# Reading a minibinder's interface with eIF3 subunit M

The starting design is a 69-residue minibinder that lays two helices against a largely helical surface of eukaryotic translation initiation factor 3 subunit M.

Target sequence: MSVPAFIDISEEDQAAELRAYLKSKGAEISEENLEGGLHVDLAQIVEACDGCLKEDDKDVESVMNSVVSLLLILEPDKQEALIESLCEKLVKFREGERPSLRLQLLSNLFHGMDKNTLVRYVVYCSLVRVAASCGAIQYVPTELDQVRKWISDWNLTTEKKHTLLRLLYEALVDCKKSDAASKVMVELLGSYTEDNASQARVDAHRCIVRALKDPNAFLFDHLLTLKPVKFLEGELIHD

Starting design: PSREEIEKQYLEEKAELQRYFSSFRRRFKRRARRRGSGESEEEIEEILSRIWSFFISIFSFFYRLILSQ

Predicted structure:
Amino acid sequence: MSVPAFIDISEEDQAAELRAYLKSKGAEISEENLEGGLHVDLAQIVEACDGCLKEDDKDVESVMNSVVSLLLILEPDKQEALIESLCEKLVKFREGERPSLRLQLLSNLFHGMDKNTLVRYVVYCSLVRVAASCGAIQYVPTELDQVRKWISDWNLTTEKKHTLLRLLYEALVDCKKSDAASKVMVELLGSYTEDNASQARVDAHRCIVRALKDPNAFLFDHLLTLKPVKFLEGELIHD
Amino acid sequence: PSREEIEKQYLEEKAELQRYFSSFRRRFKRRARRRGSGESEEEIEEILSRIWSFFISIFSFFYRLILSQ
């Protein structure tokens, strides 16, 4: 089965080919969209894609990248729920692993989305989770300056910002990226204010315990060059 | 939670961190000896003291912030 590779094939025809592919793999999906609309097509396709994601079929990569391409065309208000649903499936994918497919799909979503949409934050978090579980965080953009820009672009609440930085820290530690992890830890712990000191204490305790339990002591060589605690104490003591 | 409860929690968690640090200290010394990098026992203990100071300063800082509420 060939997924559309030609710019001239209509979105309706692309969706029909995707429905046919999924049905040929045993999915419960209609061959036709009687209600109409690409968003209905994609909702049913995303719902039905579990089976093919877990199979080692030669066409799955091309098919699922076509799904991603069509999702990116949708209006933002119809796009969000479907992208979140696909991200959930790709994160919770345990059997058969499929690390290259999952990373490719999430990376294509992330880079193809409008840079200011909040759901891009969900895609980024999903990408980090999958990359960390596969030992492939080096293929995810994690530079702190870039992450700061994205946090600003997405206008994240304080809670979502802390969730992102915490997730990124743990992923970098899991993948033994000690320099990057230390910078993210400093960013996370420095982002708290008096209003969220209890959460800051929880995060600090978790970070310290994790560092002390790490069987690879490489993280500590870098940390000895950092003085973030003295900086933080200086700021609060003078206030 | 009362001030007394927070201070008790601080001491309990600090004791927990001291236990983790003791295990870490043993692993760190073992690794340093295997690498044969030439560090003396005094240099190793100084490094460990700096690591502990770094972590305990962070830990204590947020507890002081909570208690200042």

The binder's first helix runs past target residues Arg201, His205 and Leu212 toward Phe218. Its second helix returns from the target's Leu224 across Ile208 to Ala197. Residues numbered up to 69 here belong to the binder, and all higher numbers to the target. Every structure and binding change is computed, not measured.

Each variant is compared with the parent sequence, meaning the best design so far.

## The second helix and the interface edges

Q: Does I56M+L65M+I66L improve binding, or is it a liability?

A: Neither; it is predicted to be neutral, and the parent sequence stays. Position 56 has no steady target contact with either side chain. Met65 keeps Glu194 and Ala197 but loses Leu236, while Leu66 covers the same patch as isoleucine, as might be expected of a conservative swap.

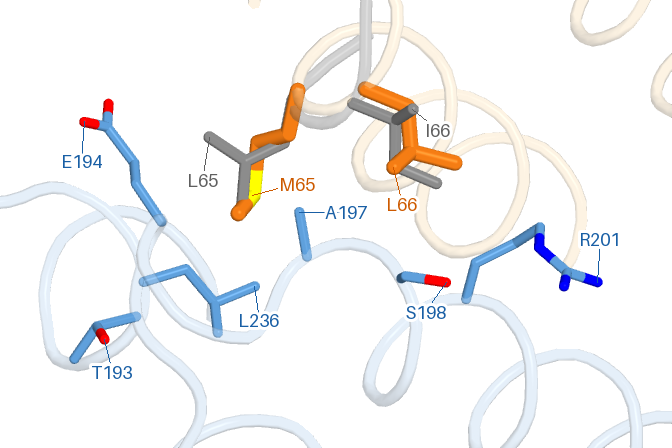
L65M and I66L near target Glu194, Ala197 and Arg201, with old side chains gray, new ones orange and target residues blue. Each close-up shows one of several predicted models, with close polar atoms joined by dashes; the text follows the consensus of the predictions, so the two can differ.

Q: Would you keep the R31Q+F61L variant or drop it?

A: Either way, predicted binding hardly shifts, so the parent sequence stands. On the first helix, Gln31 trades arginine's packing on Phe218 for hydrogen bonds to the backbone of Pro215 and Ala217. Leu61 gives up Leu232, Glu233 and Leu236 and only grazes Phe231. Gains and losses may cancel.

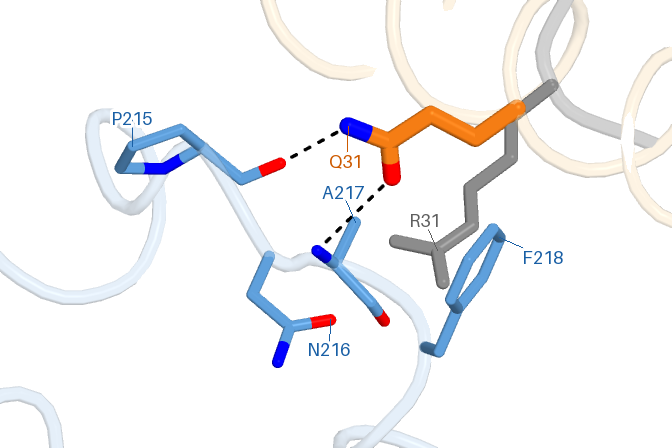
R31Q beside target Pro215, Ala217 and Phe218.

Q: Might you tell me whether F55N+F61M makes this a weaker binder?

A: Yes, far weaker in the prediction, and it is dropped. The variant cannot be placed reliably, so its contacts are unknown. Phe55 normally sits among the target's Ile208, Ala211, Leu212, Phe220 and Leu223. Burying a polar amide there is probably costly, although Met61 may share the blame.

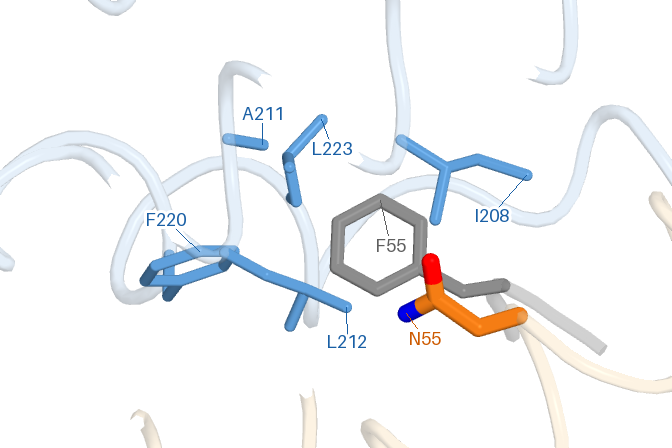
F55N laid onto the parent's pose, among target Ile208, Leu212 and Phe220.

Q: Is F28Y+L65A an improvement or a liability?

A: Neither; modelled binding is about the same, and the parent sequence remains. Tyr28 reaches Phe218, where phenylalanine had no lasting contact. The short Ala65 loses Leu236 and merely brushes Glu194 and Ala197, suggesting that bulk here is dispensable or compensated.

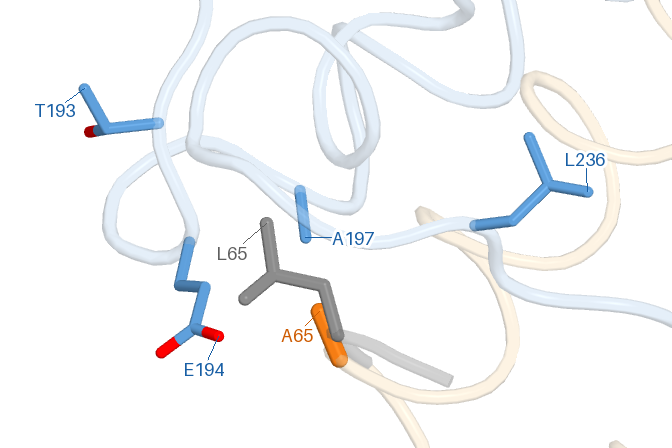
L65A near target Glu194, Ala197 and Leu236.

Q: Should we keep F59V+F62I or drop it?

A: It makes little predicted difference, so we stay with the parent sequence. Position 59 touches the target only lightly before and after. Ile62 holds Ala200 and Arg201 but lacks the ring's reach to Leu189 and Ala204. Elsewhere, binder Glu13 exchanges its Arg201 salt bridge for a hydrogen bond to His205.

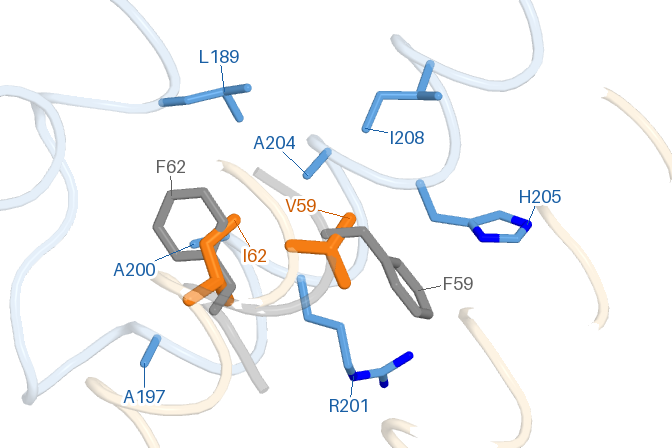
F62I and F59V facing target Leu189, Ala200, Ala204 and Ile208.

## The central hydrophobic patch and its flanks

Q: I wonder, does F55Y+Y63W+Q69N weaken binding?

A: The prediction is not weaker, just equivalent, and nothing is carried forward. Tyr55 retains Ile208, Ala211 and Leu212 while losing Phe220 and Leu223. Trp63 rests on Arg201 as tyrosine did. The shorter Asn69 loses the hydrogen bond to Glu194's backbone, apparently at little cost.

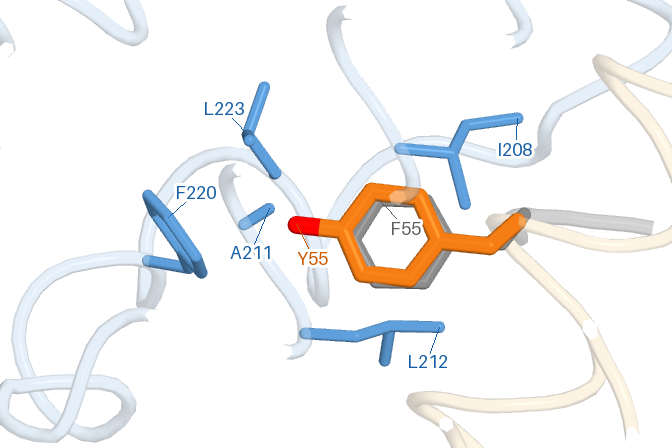
F55Y among target Ile208, Ala211, Leu212 and Phe220.

Q: Does F61M+Y63H+I66R help binding, or is it a liability?

A: It is a predicted liability, and we set it aside. Met61 loses Glu233, and His63 scarcely reaches Arg201. Arg66 hydrogen-bonds to Ser198 but abandons isoleucine's packing on Ala197 and Arg201. Thinner packing and a positive charge near the target's arginine could both contribute.

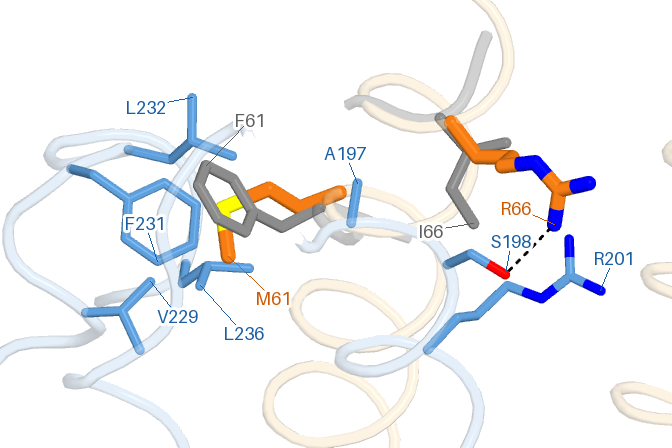
I66R and F61M with target Ser198, Arg201, Leu232 and Leu236.

Q: Would you keep F28Y+F55I+F61Y or drop it?

A: Keep it; predicted binding improves, and this becomes the parent sequence. Tyr28 gains a hydrogen bond to Asp221. Ile55 still meets Ile208, Leu212 and Phe220, though not Ala211 or Leu223, and Tyr61 shifts onto Lys230 and Phe231. F28Y also appears in an earlier neutral variant, and no single mutation can claim the gain.

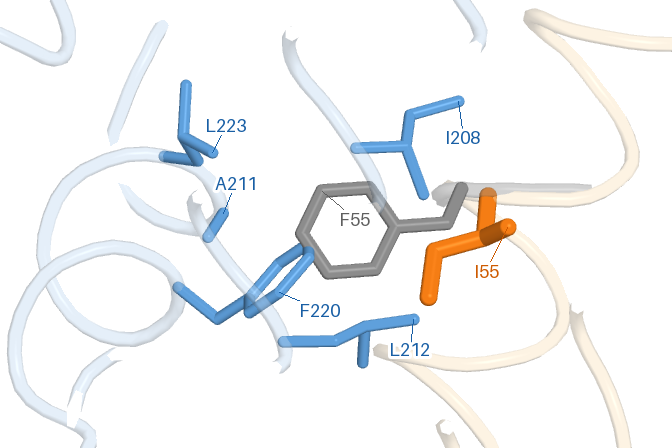
F55I against target Ile208, Leu212 and Phe220.

Q: Could you tell me if R31H+I58V makes a weaker binder?

A: No weaker, just about equal as modelled, so the parent sequence holds. His31 lies against Phe218, replacing arginine's contact with Asn216 and its hydrogen bond to Pro215's backbone. Val58, one carbon smaller than isoleucine, still reaches Ile208 and Phe231.

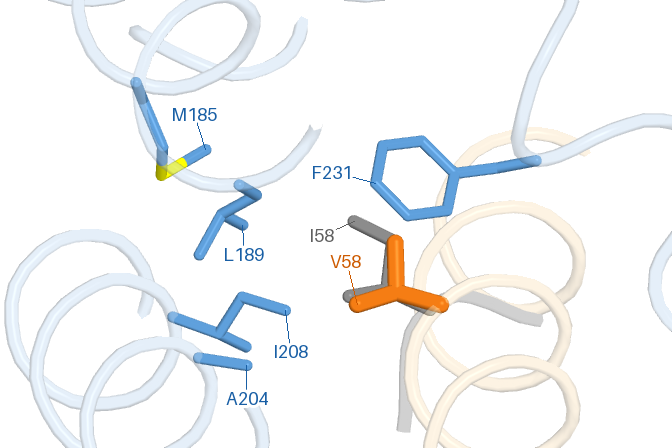
I58V near target Ile208 and Phe231.

Q: Does R50S+I51V+Y61I improve binding or harm it?

A: Neither; the computed result is neutral, and these mutations are left behind. Ser50 still touches Leu224, while Val51 loses it but keeps Phe220. Ile61 moves from Lys230 and Phe231 to Glu233 and Leu236, so this edge seems to allow alternative packing.

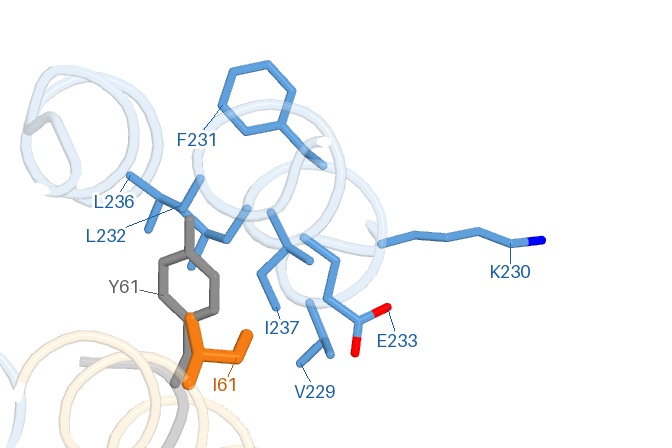
Y61I beside target Lys230, Phe231, Glu233 and Leu236.

## Across both helices

Q: Is L17I+R31A a variant to keep or to drop?

A: Keep it; modelled binding improves, giving a new parent sequence. Leu17 leans on His205, whereas Ile17 only skims His205, Val209 and Leu212. Ala31 gives up arginine's backbone hydrogen bond and settles against Phe218. These local changes hardly explain the gain, though new packing of binder Tyr28 on Asp221 and Phe59 on Ala204 hints at better overall seating.

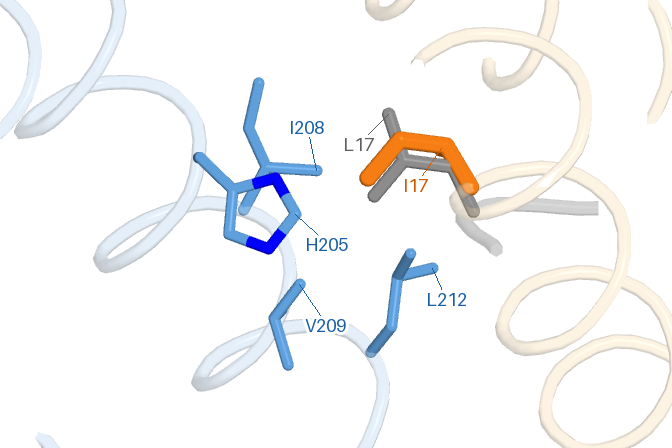
L17I facing target His205, Val209 and Leu212.

Q: I was wondering whether Y20E+I55F+I66L makes this a weaker binder?

A: Yes, it is predicted to be weaker, and it is discarded. Glu20 loses Val209 and puts a charge beside hydrophobic Leu212. Phe55 regains its broad contacts, but Leu66 loses Arg201 and binder Tyr28 lets go of Asp221. Since Phe55 and Leu66 coexist in an earlier neutral variant, Glu20 is a plausible but unproven cause.

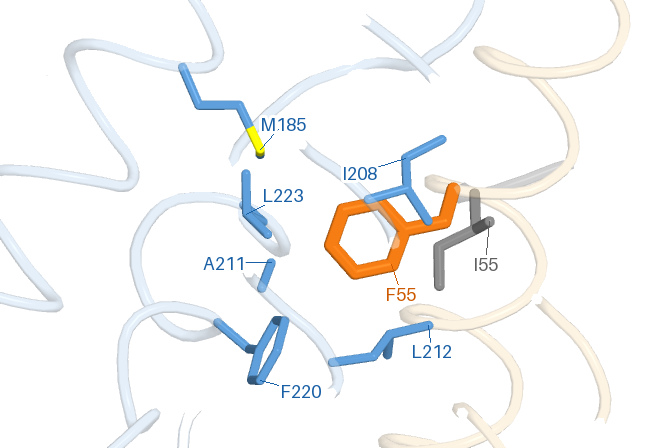
I55F among target Met185, Ile208, Leu212 and Leu223.

Q: Does Y61F+Y63F+I66L improve binding, or is it a liability?

A: It is a liability in the prediction, so the parent sequence stays. Phe61 keeps Phe231 but exchanges Lys230 for Glu235. Phe63 remains on Arg201, which Leu66 again fails to reach. Small losses may add up, even when each swap looks conservative.

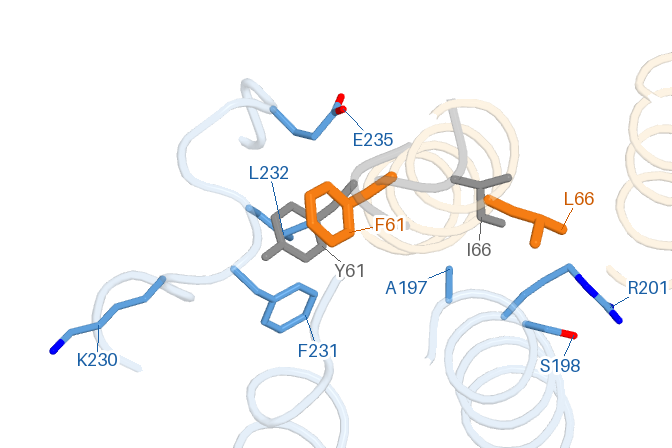
I66L and Y61F with target Ala197, Arg201, Lys230 and Phe231.

Q: Would you keep the L11N+E16R+F54L variant or drop it?

A: Keep it; computed binding improves, and it becomes the parent sequence. The mutated residues' contacts do not explain why. Asn11 loses Ile237, Arg16 leaves His205 and sits near the like-charged Arg201, and Leu54 keeps Leu224 while losing Leu223 and Pro228. The benefit may lie elsewhere, as binder Phe24 and Arg27 now meet Pro215, and Arg27 hydrogen-bonds to Lys213's backbone.

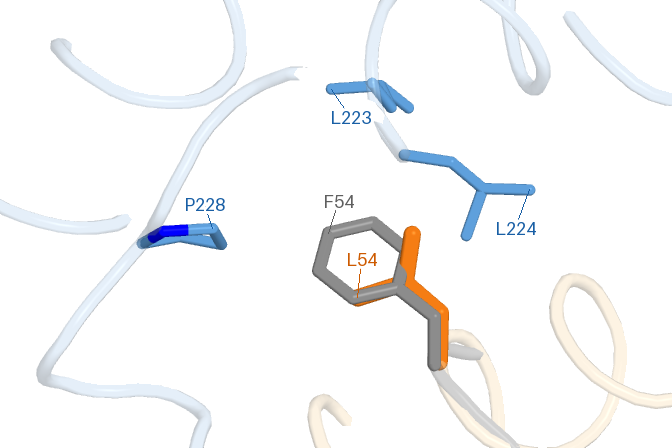
F54L beside target Leu223, Leu224 and Pro228.

Q: Might F24Y+Y61E make this a weaker binder?

A: Yes, predicted binding is much weaker, and the variant is dropped. Tyr24 gains a hydrogen bond to Ala217's backbone, but it and binder Arg27 and Tyr28 all lose Pro215. Glu61 loses Lys230 and sets a carboxylate against Phe231. Either the disturbed first helix or the charge on a hydrophobic surface could be responsible.

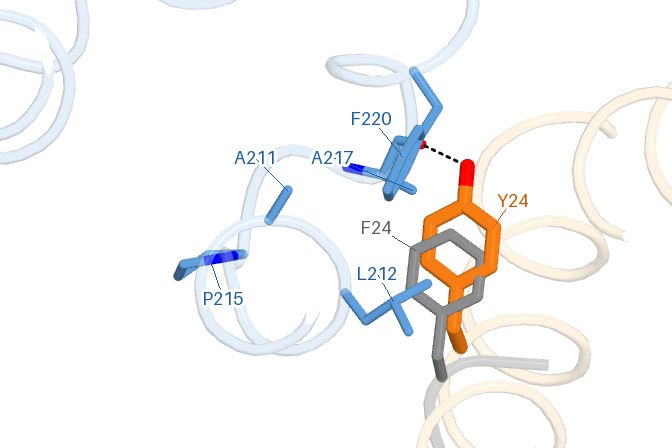
F24Y near target Leu212, Pro215, Ala217 and Phe220.

## The whole interface

The best design carries L11N+E16R+L17I+F28Y+R31A+F54L+F55I+F61Y. It is predicted to bind far better than the starting design, with a confidently modelled interface.

Final design: PSREEIEKQYNEEKARIQRYFSSFRRRYKRAARRRGSGESEEEIEEILSRIWSLIISIFSYFYRLILSQ

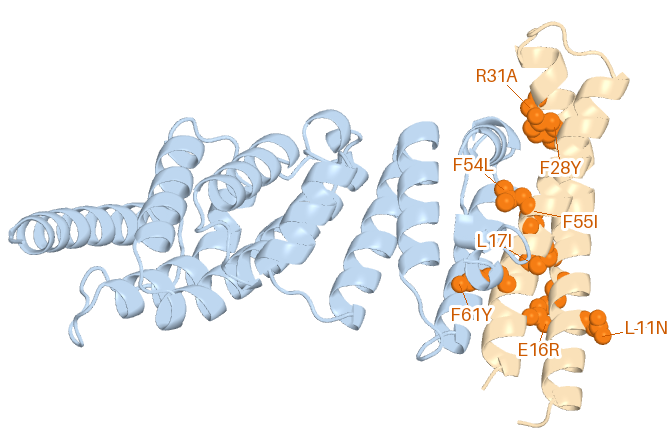
The final complex, with the target pale blue, the binder pale orange and side chains that differ from the start as orange spheres.

The predictions favor a hydrophobic center, with binder Phe24, Ile51, Ile55 and Ile58 covering the target's Ile208, Leu212 and Phe220. Maximum bulk seems unnecessary, since isoleucine serves at 55, leucine at 54 and alanine at the peripheral position 31.

Around that center, they favor tyrosines: Tyr20 across Val209 and Lys213, Tyr28 hydrogen-bonded to Asp221, and Tyr61 on Lys230 and Phe231, although leucine and isoleucine at 61 appear in neutral variants. Toward the binder's end, they favor nonpolar packing from Phe62 and Ile66, with Tyr63 against Arg201, which binder Glu13 also engages through a salt bridge.

The cautions all come from combined mutations, so they remain inferences. The predictions argue against a small polar residue at 55, charges at 20, 61 or 66, and changes that pull the first helix off the target's Pro215.